Editing a nanobody against a ferritin-like domain-containing protein

Target, a ferritin-like domain-containing protein (possibly a single domain of it): MNTQKISDRMKQSPLHQLFVEEIQDIYWAEKHLLKALPKMAEAATSTELRKAFEDHLDITQIHVERLERVFASLDEKAETKTCEALKGLIREADEIIDDTEEGTMVRDCGLILAAQKVEHYEIATYGTLRTLAAIMGHKEAQELLQATLDEEHSADVELTQVAMSFVNEEAMSER

Starting binder, a nanobody (VHH): DVQLVESGGGLVQPGGSLRLSCAASESNFDIYIMAWYRQGPGEQRELVAVIFPAGGTKYADSVKGRFTISRDNAKNMVYLLMSNLRPEDTAVYYCNRHKGGPWGQGTQVTVSS

In silico complex, binder last:
């Protein structure tokens, strides 16, 4: 484990302050995703999609814990800042559930759309934060953020694979 | 530069036990979800067990109560204790990061009388 201390000069740096604020933003996002994923899993029609959401819920808990370790590694308090982007994405996922019939593949198409938008938001965010951590020499934060970035990439690939299998189930359900 | 090396496989009789080991070269091992997978002849690779950084575990239904995954973060090791082995447990066993990268060579487990 890297235990590098953060200097007073670094803590006053505008780049470090932006980094911390954006960590607070994604921390809010991950915590709220813990609430959204069970709803999406319950709404899912296909077994494969439901399992993907349930598995990602477990993984998301680890992402929250890694962010808490990121804060600790920076000698910063673990606080949230409202993530307006993810708040909107969650609202759109809720709308898909409200606007589609239970048990349909149309609902699953909508849920995959909503979920992949979340994953790409997280990939962009973690990718940038991982790079900023590297530039500033926050090595433990860099490693923690990279681990989460890799898992978000894998989640996106999995959702694409479920989407591709979706065609076969739709065909089987038609008359 | 992540290298994962599986060991501990072998031939065992039904009802027997084996302990598989996975050595990781990576110093940041303690931040990853680790898993054991297996692949039987002509089958797809399947998840067997998962262990979270803090020690929480999950198991495939087919192995619950018989297999125990554990980890030693200080030594960068993951273990799979397999008990009450059955012929259907015959497979090449792999460790990896859960939803992780390239596969190693694995370790063969053969359950046969």
């Amino acid at each position: 484990m890297n235990t590098q201390k953060i200097s007073d000069r670094m803590k006053q740096s505008p780049l470090h302050q932006l980094f911390v604020e954006e960590i607070q933003d994604i921390y809010w996002a991950e915590k709220h995703l813990l609430k959204a994923l069970p709803k999406m899993a319950e709404a899912a029609t296909s077994t494969e999609l439901r399992k993907a959401f349930e598995d990602h819920l477990d993984i998301t808990q680890i992402h929250v814990e890694r962010l808490e370790r990121v804060f600790a590694s920076l000698d910063e308090k673990a606080e949230t800042k409202t993530c307006e982007a993810l708040k909107g994405l969650i609202r759109e996922a809720d709308e898909i559930i409200d606007d589609t019939e239970e048990g349909t593949m149309v609902r699953d198409c909508g849920l995959i759309l909503a979920a992949q938008k979340v994953e790409h938001y997280e990939i962009a965010t973690y990718g940038t934060l991982r790079t900023l951590a590297a530039i500033m020499g926050h090595k433990e934060a860099q490693e923690l953020l990279q681990a989460t970035l890799d898992e978000e990439h894998s989640a996106d690939v999995e959702l694409t694979q479920v989407a591709m299998s979706f065609v076969n189930e739709e065909a089987m359900s038609e008359r | 530069d992540v290298q994962l090396v599986e060991s501990g496989g072998g031939l065992v009789q039904p009802g027997g036990s084996l302990r598989l080991s996975c050595a990781a070269s990576e110093s940041n091992f303690d931040i990853y979800i680790m898993a054991w997978y297996r692949q039987g002849p002509g089958e797809q690779r399947e998840l067997v067990a998962v262990i979270f950084p803090a020690g929480g575990t999950k198991y495939a239904d087919s192995v619950k109560g018989r297999f125990t995954i554990s980890r030693d973060n200080a030594k960068n090791m993951v273990y799979l204790l397999m008990s009450n082995l059955r012929p259907e447990d015959t497979a090449v066993y792999y460790c990896n990061r859960h939803k992780g990268g390239p596969w190693g060579q694995g370790t063969q487990v053969t359950v046969s009388s």

The site lies on the target's helices. One stretch supplies D55, D58, I59, I62, R66 and R69, and another supplies K139, E140, E143, L144, A147, D150, E151 and S154. The surface is rich in acids, with a few basic and nonpolar side chains among them. Residues are numbered sequentially along each chain, without an antibody numbering scheme.

All structures and outcomes here are computed, and none has been checked by experiment. Each mutant is built on the best design so far, called the parent, and compared with it. Edits fall in the nanobody's binding loops, CDR1, CDR2 and CDR3. The first parent is the starting design, which cannot be placed reliably on the target.

1. Is D30W, in CDR1, a gain or a loss for predicted binding? Result: Seemingly a loss. A small acidic side chain gives way to a large aromatic one. Neither design has a dependable position on the target, so contacts cannot explain the difference.

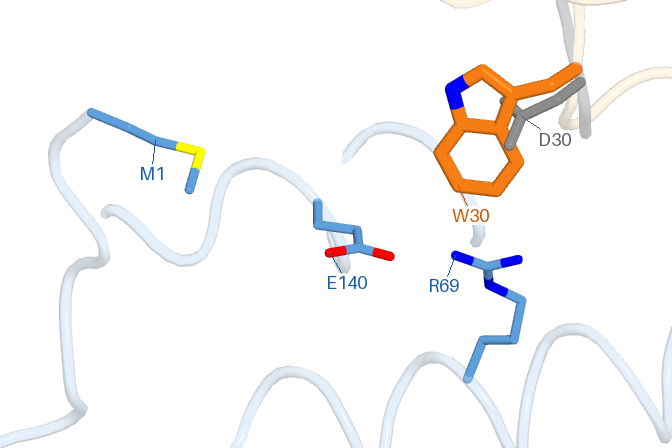
Binder edit D30W near target M1, R69 and E140, with the old side chain gray, the new one orange and target residues blue. Dashes in these pictures mark polar contacts in a single prediction; the text follows the consensus of the predictions, so the two can differ.

2. How does N28K/D30Y/I33M compare with the parent in predicted affinity? Result: It falls short. CDR1 gains a positive charge, trades an acid for an aromatic ring and swaps a branched side chain for a flexible one. The placement stays uncertain, and no single edit can be blamed.

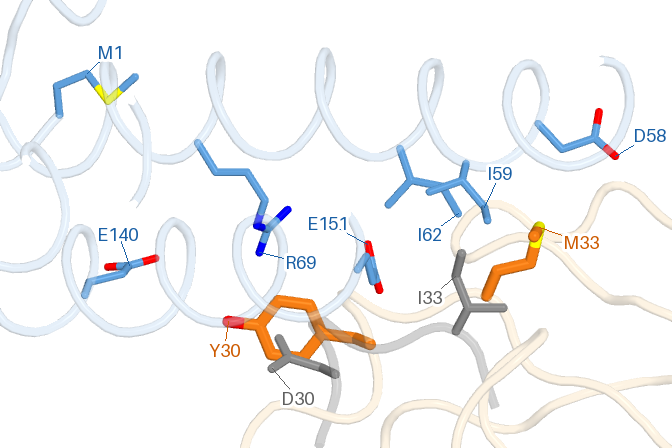
Binder edits I33M and D30Y, with target residues including I59, I62 and R69.

3. Is modelled binding enhanced by I31P? Result: No, it is diminished. Proline restricts the CDR1 backbone and removes an amide hydrogen. That could distort the loop, though there is no trustworthy complex to check the idea against.

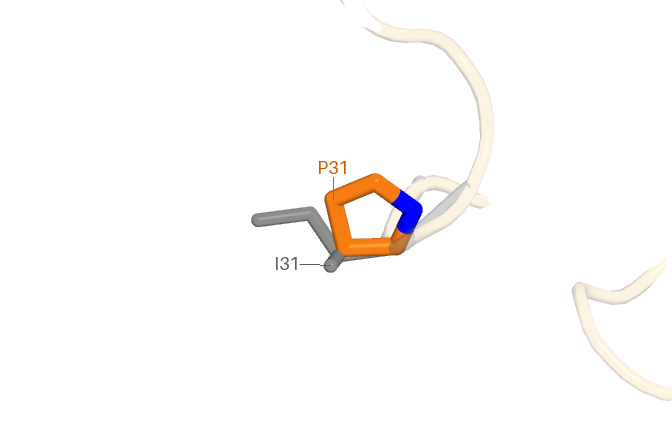
Binder edit I31P, with the old binder laid onto the new pose and no target residue near enough to draw.

4. How does Y32T affect the computed favourability of binding? Result: It goes down. Threonine keeps a hydroxyl group at this CDR1 position but gives up the aromatic ring. The lost surface may matter, but neither design has well-defined contacts.

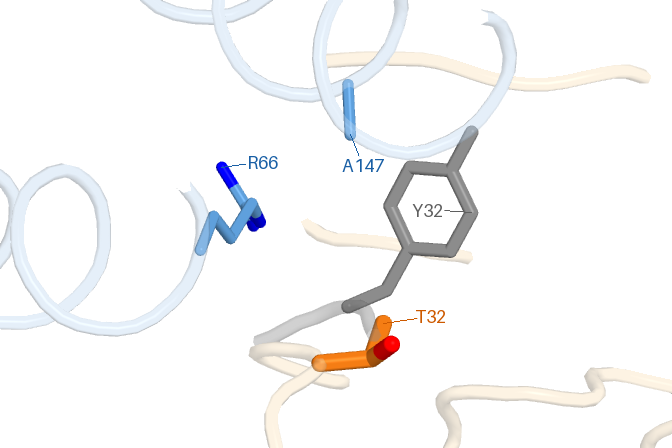
Binder edit Y32T with target R66 and A147.

5. Would I31D be expected to make the nanobody better or worse at binding? Result: Worse. A nonpolar side chain becomes a charged one, directly beside the binder's acidic D30. Aspartate is costly to bury, although how this mutant meets the target is unresolved.

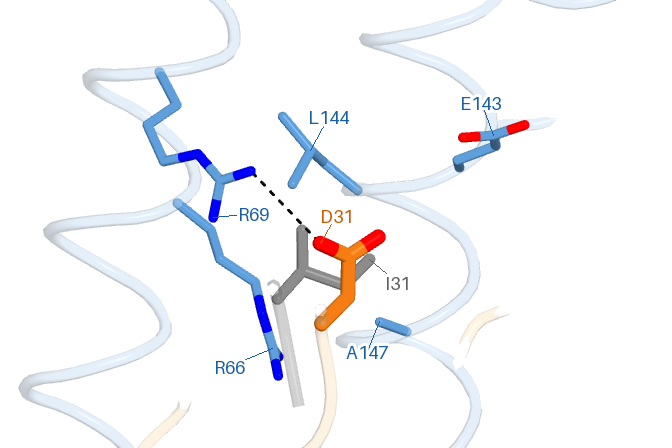
Binder edit I31D with target R66, R69, E143, L144 and A147.

6. Does I31Q bring a gain or a loss in predicted binding? Result: Apparently a loss. Glutamine is polar but neutral, which suggests that charge alone does not account for the trouble at position 31. Again, no reliable binding geometry emerges.

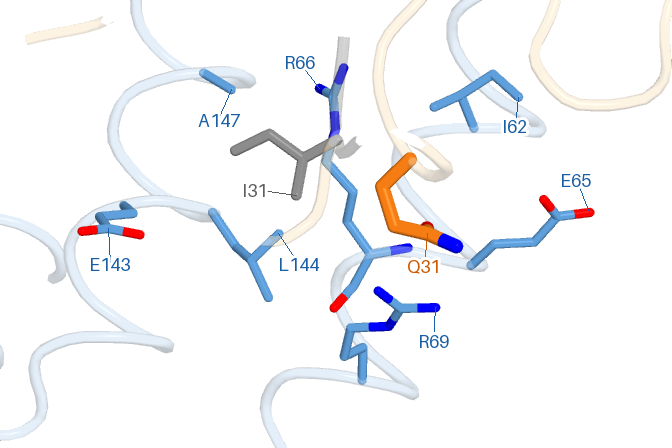
Binder edit I31Q with target residues including R66, E143, L144 and A147.

7. How does D30G compare with the parent in modelled affinity? Result: It falls short. Glycine removes the acidic side chain and loosens the backbone. Either change could be responsible, and the uncertain placement cannot separate them.

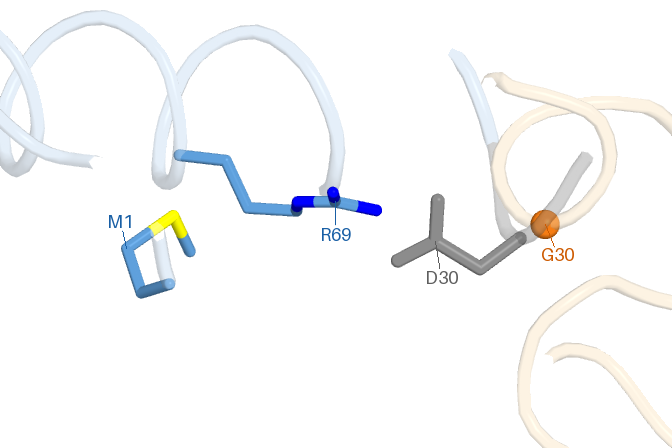
Binder edit D30G with target M1 and R69.

8. Does I31L enhance predicted binding? Result: No, it diminishes it. Leucine matches isoleucine in size and nonpolar character but branches farther from the backbone. Shape may therefore matter here, an inference made without dependable contacts.

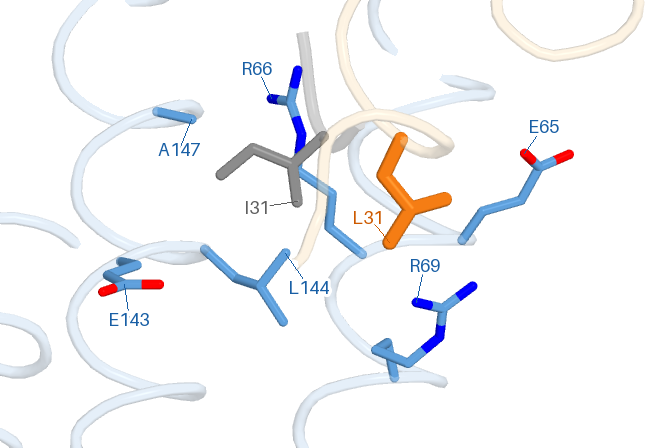
Binder edit I31L with target residues including R66, R69, L144 and A147.

9. What does N28G/I33L/R97K do to the computed favourability of binding? Result: It goes down. CDR1 loses an amide side chain and changes the branching of a nonpolar one, while CDR3 exchanges one positive residue for another. The complex remains ill-defined, and the three effects cannot be told apart.

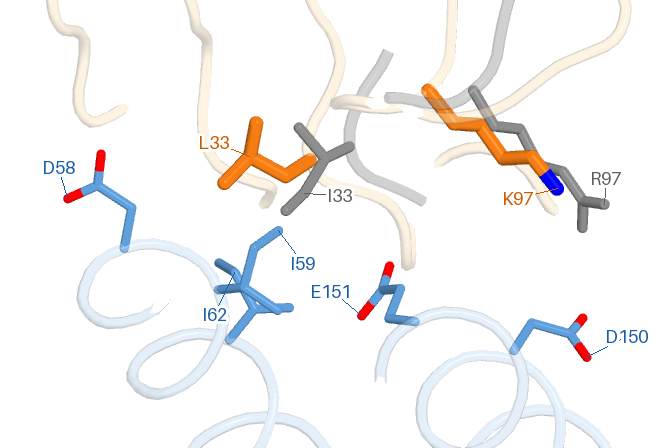
Binder edits I33L and R97K with target D58, I59, I62, D150 and E151.

10. Would D30K be predicted to leave the nanobody worse at binding the target, or better? Result: Worse. The edit reverses the charge at position 30 without settling the nanobody into a clear position. Tryptophan, glycine and lysine all trail aspartate, so losing the acid is a plausible common cause.

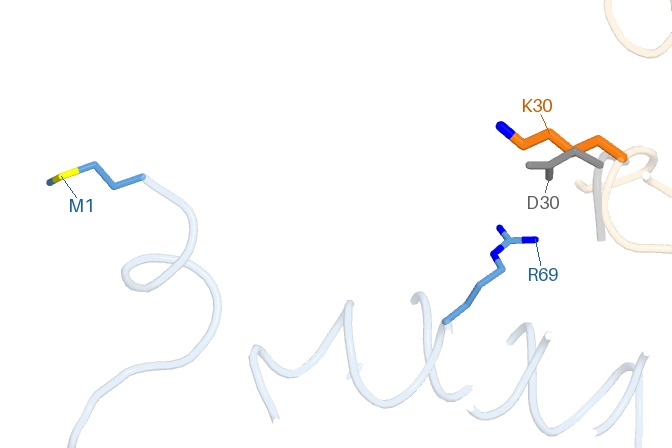
Binder edit D30K with target M1 and R69.

11. Is I31N a gain or a loss for modelled binding? Result: Seemingly a loss. A small polar amide replaces the branched hydrocarbon and, like glutamine, fares worse. There are no firm contacts to interpret, and the starting design remains the parent.

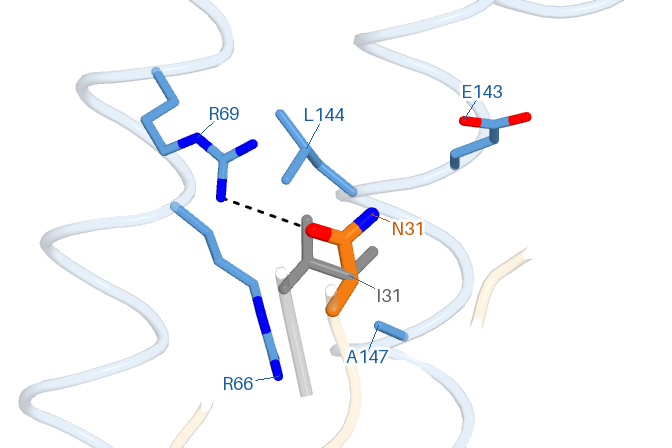
Binder edit I31N with target R66, R69, E143, L144 and A147.

12. How does K99V, in CDR3, compare with the parent in predicted affinity? Result: It outperforms the parent by a wide margin. With lysine the nanobody has no reliable placement, whereas with valine it takes a defined one, V99 resting against target D150, E151 and S154. Charge alone would suggest keeping a lysine beside two acids. A likely explanation is that short, branched valine fits against the helix, where a long lysine would have to give up freedom of motion and surrounding water. K99V is carried forward.

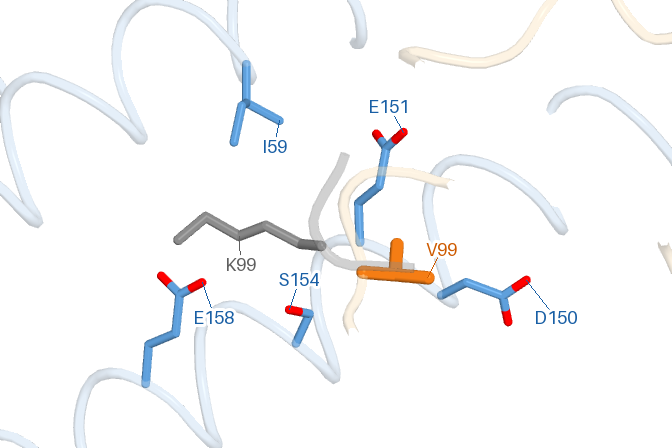
Binder edit K99V with target I59, D150, E151, S154 and E158.

13. Is computed binding enhanced by I33P, in CDR1? Result: No, it is diminished. Proline still touches target I59 and I62, as isoleucine does, and binder V99 gains contact with target I59. However, the salt bridges from binder D30 to target R69 and from binder K58 to target D55 disappear, and binder I31 loses its contact with target E143. Proline probably reshapes the loop or shifts the nanobody, so that the cost appears away from the edit.

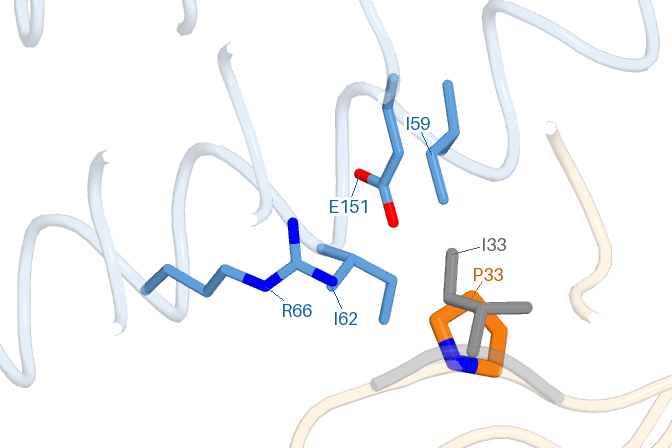
Binder edit I33P with target I59, I62, R66 and E151.

14. How does N28Y, in CDR1, affect the predicted favourability of binding? Result: It goes up. Asparagine only grazes target E143, while tyrosine lies against target M1, E140 and E143. The broad ring can plausibly cover the nonpolar stems of the glutamates without adding a charge. Binder E26 also ends up near target E143, a pairing of like charges that the added packing seems to outweigh. The parent is now N28Y/K99V.

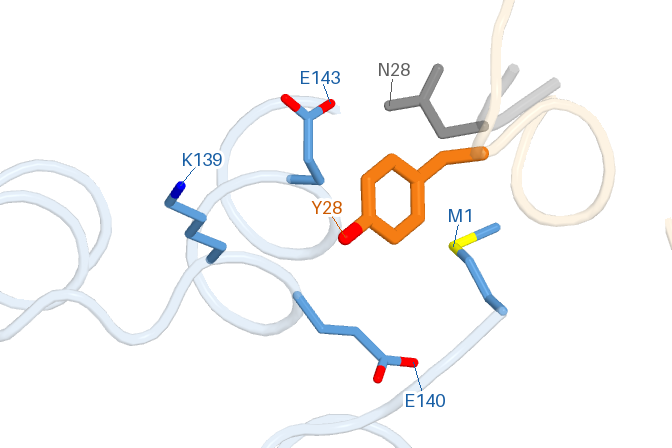
Binder edit N28Y with target M1, K139, E140 and E143.

15. With D30I, would the nanobody be expected to hold the target worse than the parent does, or better? Result: Far worse. In the parent, D30 forms a salt bridge with target R69. Isoleucine has no charge to offer and hardly reaches the arginine. Losing the ion pair is the likely cause, in keeping with the poorer showing of the earlier replacements at position 30.

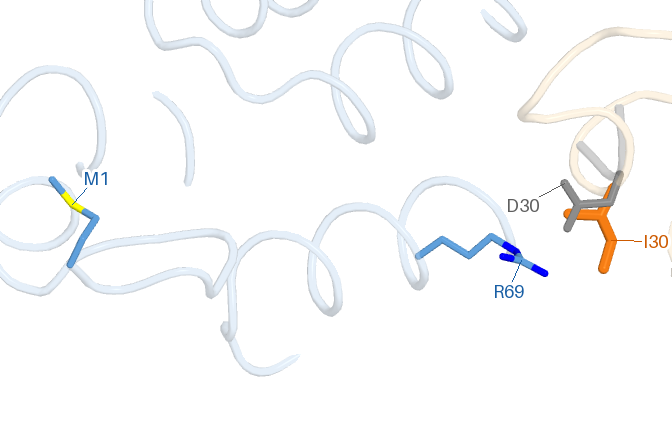
Binder edit D30I with target M1 and R69.

16. Is Y28D a gain or a loss for predicted binding? Result: Seemingly a large loss. The ring that covers target M1, E140 and E143 is gone, and the nanobody can no longer be placed with confidence. Aspartate probably both removes packing surface and repels the two glutamates. This reading fits the advantage of tyrosine over the smaller asparagine as well.

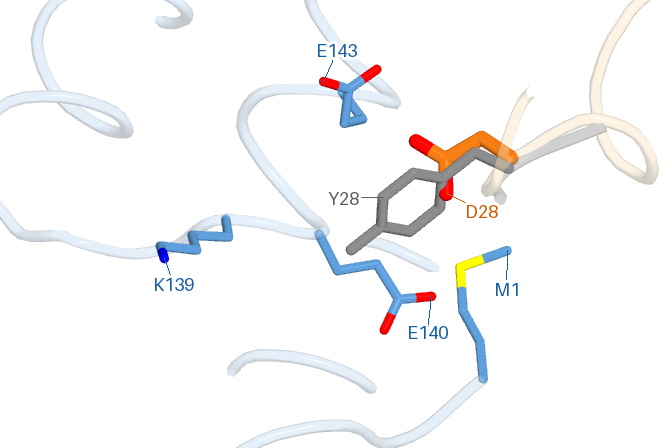
Binder edit Y28D, laid onto the parent's pose, with target M1, K139, E140 and E143.

17. How does G56M/R97K/H98Y compare with the parent in modelled affinity? Result: It outperforms the parent. In CDR2, G56 makes no consistent contact, whereas M56 leans on target D58. In CDR3, R97 has a salt bridge with target D150, but K97 finds no lasting partner on the target. Position 98 only brushes target I59, whether histidine or tyrosine. Elsewhere, binder F52 gains contact with target I59. The extra CDR2 packing may outweigh the lost bridge, but no edit is tested alone, so the credit belongs to the set. All three are carried forward.

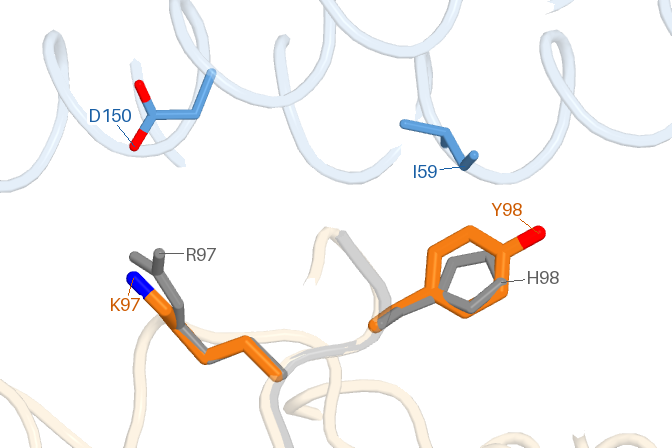
Binder edits H98Y and R97K with target I59 and D150.

18. Does I31V enhance predicted binding? Result: No, it diminishes it. Both residues make a backbone hydrogen bond to target R66. Isoleucine also nestles against target E143, L144 and A147, while valine keeps L144, picks up target R69 and loses the other two. Being one carbon smaller, valine seems to fill this patch less well. Since leucine, proline and the polar replacements also fall behind, isoleucine's particular shape probably counts along with its nonpolar character.

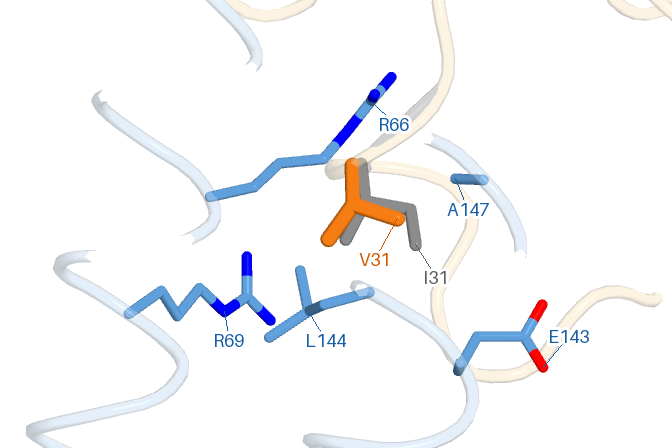
Binder edit I31V with target R66, R69, E143, L144 and A147.

The best design overall is N28Y/G56M/R97K/H98Y/K99V, from mutant 17. It is predicted to bind far better than the starting nanobody, and its interface is modelled with confidence.

Final sequence: DVQLVESGGGLVQPGGSLRLSCAASESYFDIYIMAWYRQGPGEQRELVAVIFPAGMTKYADSVKGRFTISRDNAKNMVYLLMSNLRPEDTAVYYCNKYVGGPWGQGTQVTVSS

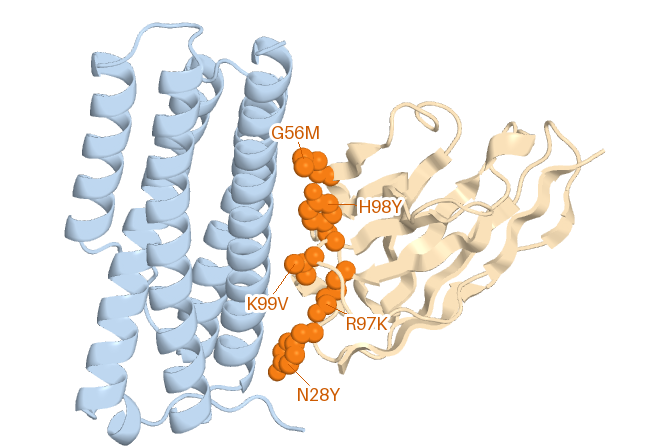
The whole final complex, with the target pale blue, the binder pale orange and side chains that differ from the start as orange spheres.

For this target, the predictions favour uncharged side chains that fit against the helices, even beside acids, together with a few well-placed salt bridges. The clearest gains come from a compact valine at binder position 99, against target D150, E151 and S154, and a broad tyrosine at position 28, against target E140 and E143. The predictions also favour keeping binder D30 for its bridge to target R69, I31 for its fit against target E143, L144 and A147, and I33 beside target I59.

Other contacts appear in the final model, with less evidence for how much each contributes. Binder Y32 meets target A147, and threonine there is less favourable in the starting design. In CDR2, binder F52 covers target D58, I59 and I62, binder P53 touches target I62, and binder K58 forms salt bridges with target D55 and D58. Binder M56 adds packing against target D58, but the evidence for it comes only in company with K97 and Y98.

The predictions argue against an acid at binder position 28, losing the acid at 30, even conservative replacements at 31, and proline at 33. They also disfavour lysine at 99, so an acidic patch on this target is not reason enough to place a positive charge opposite it.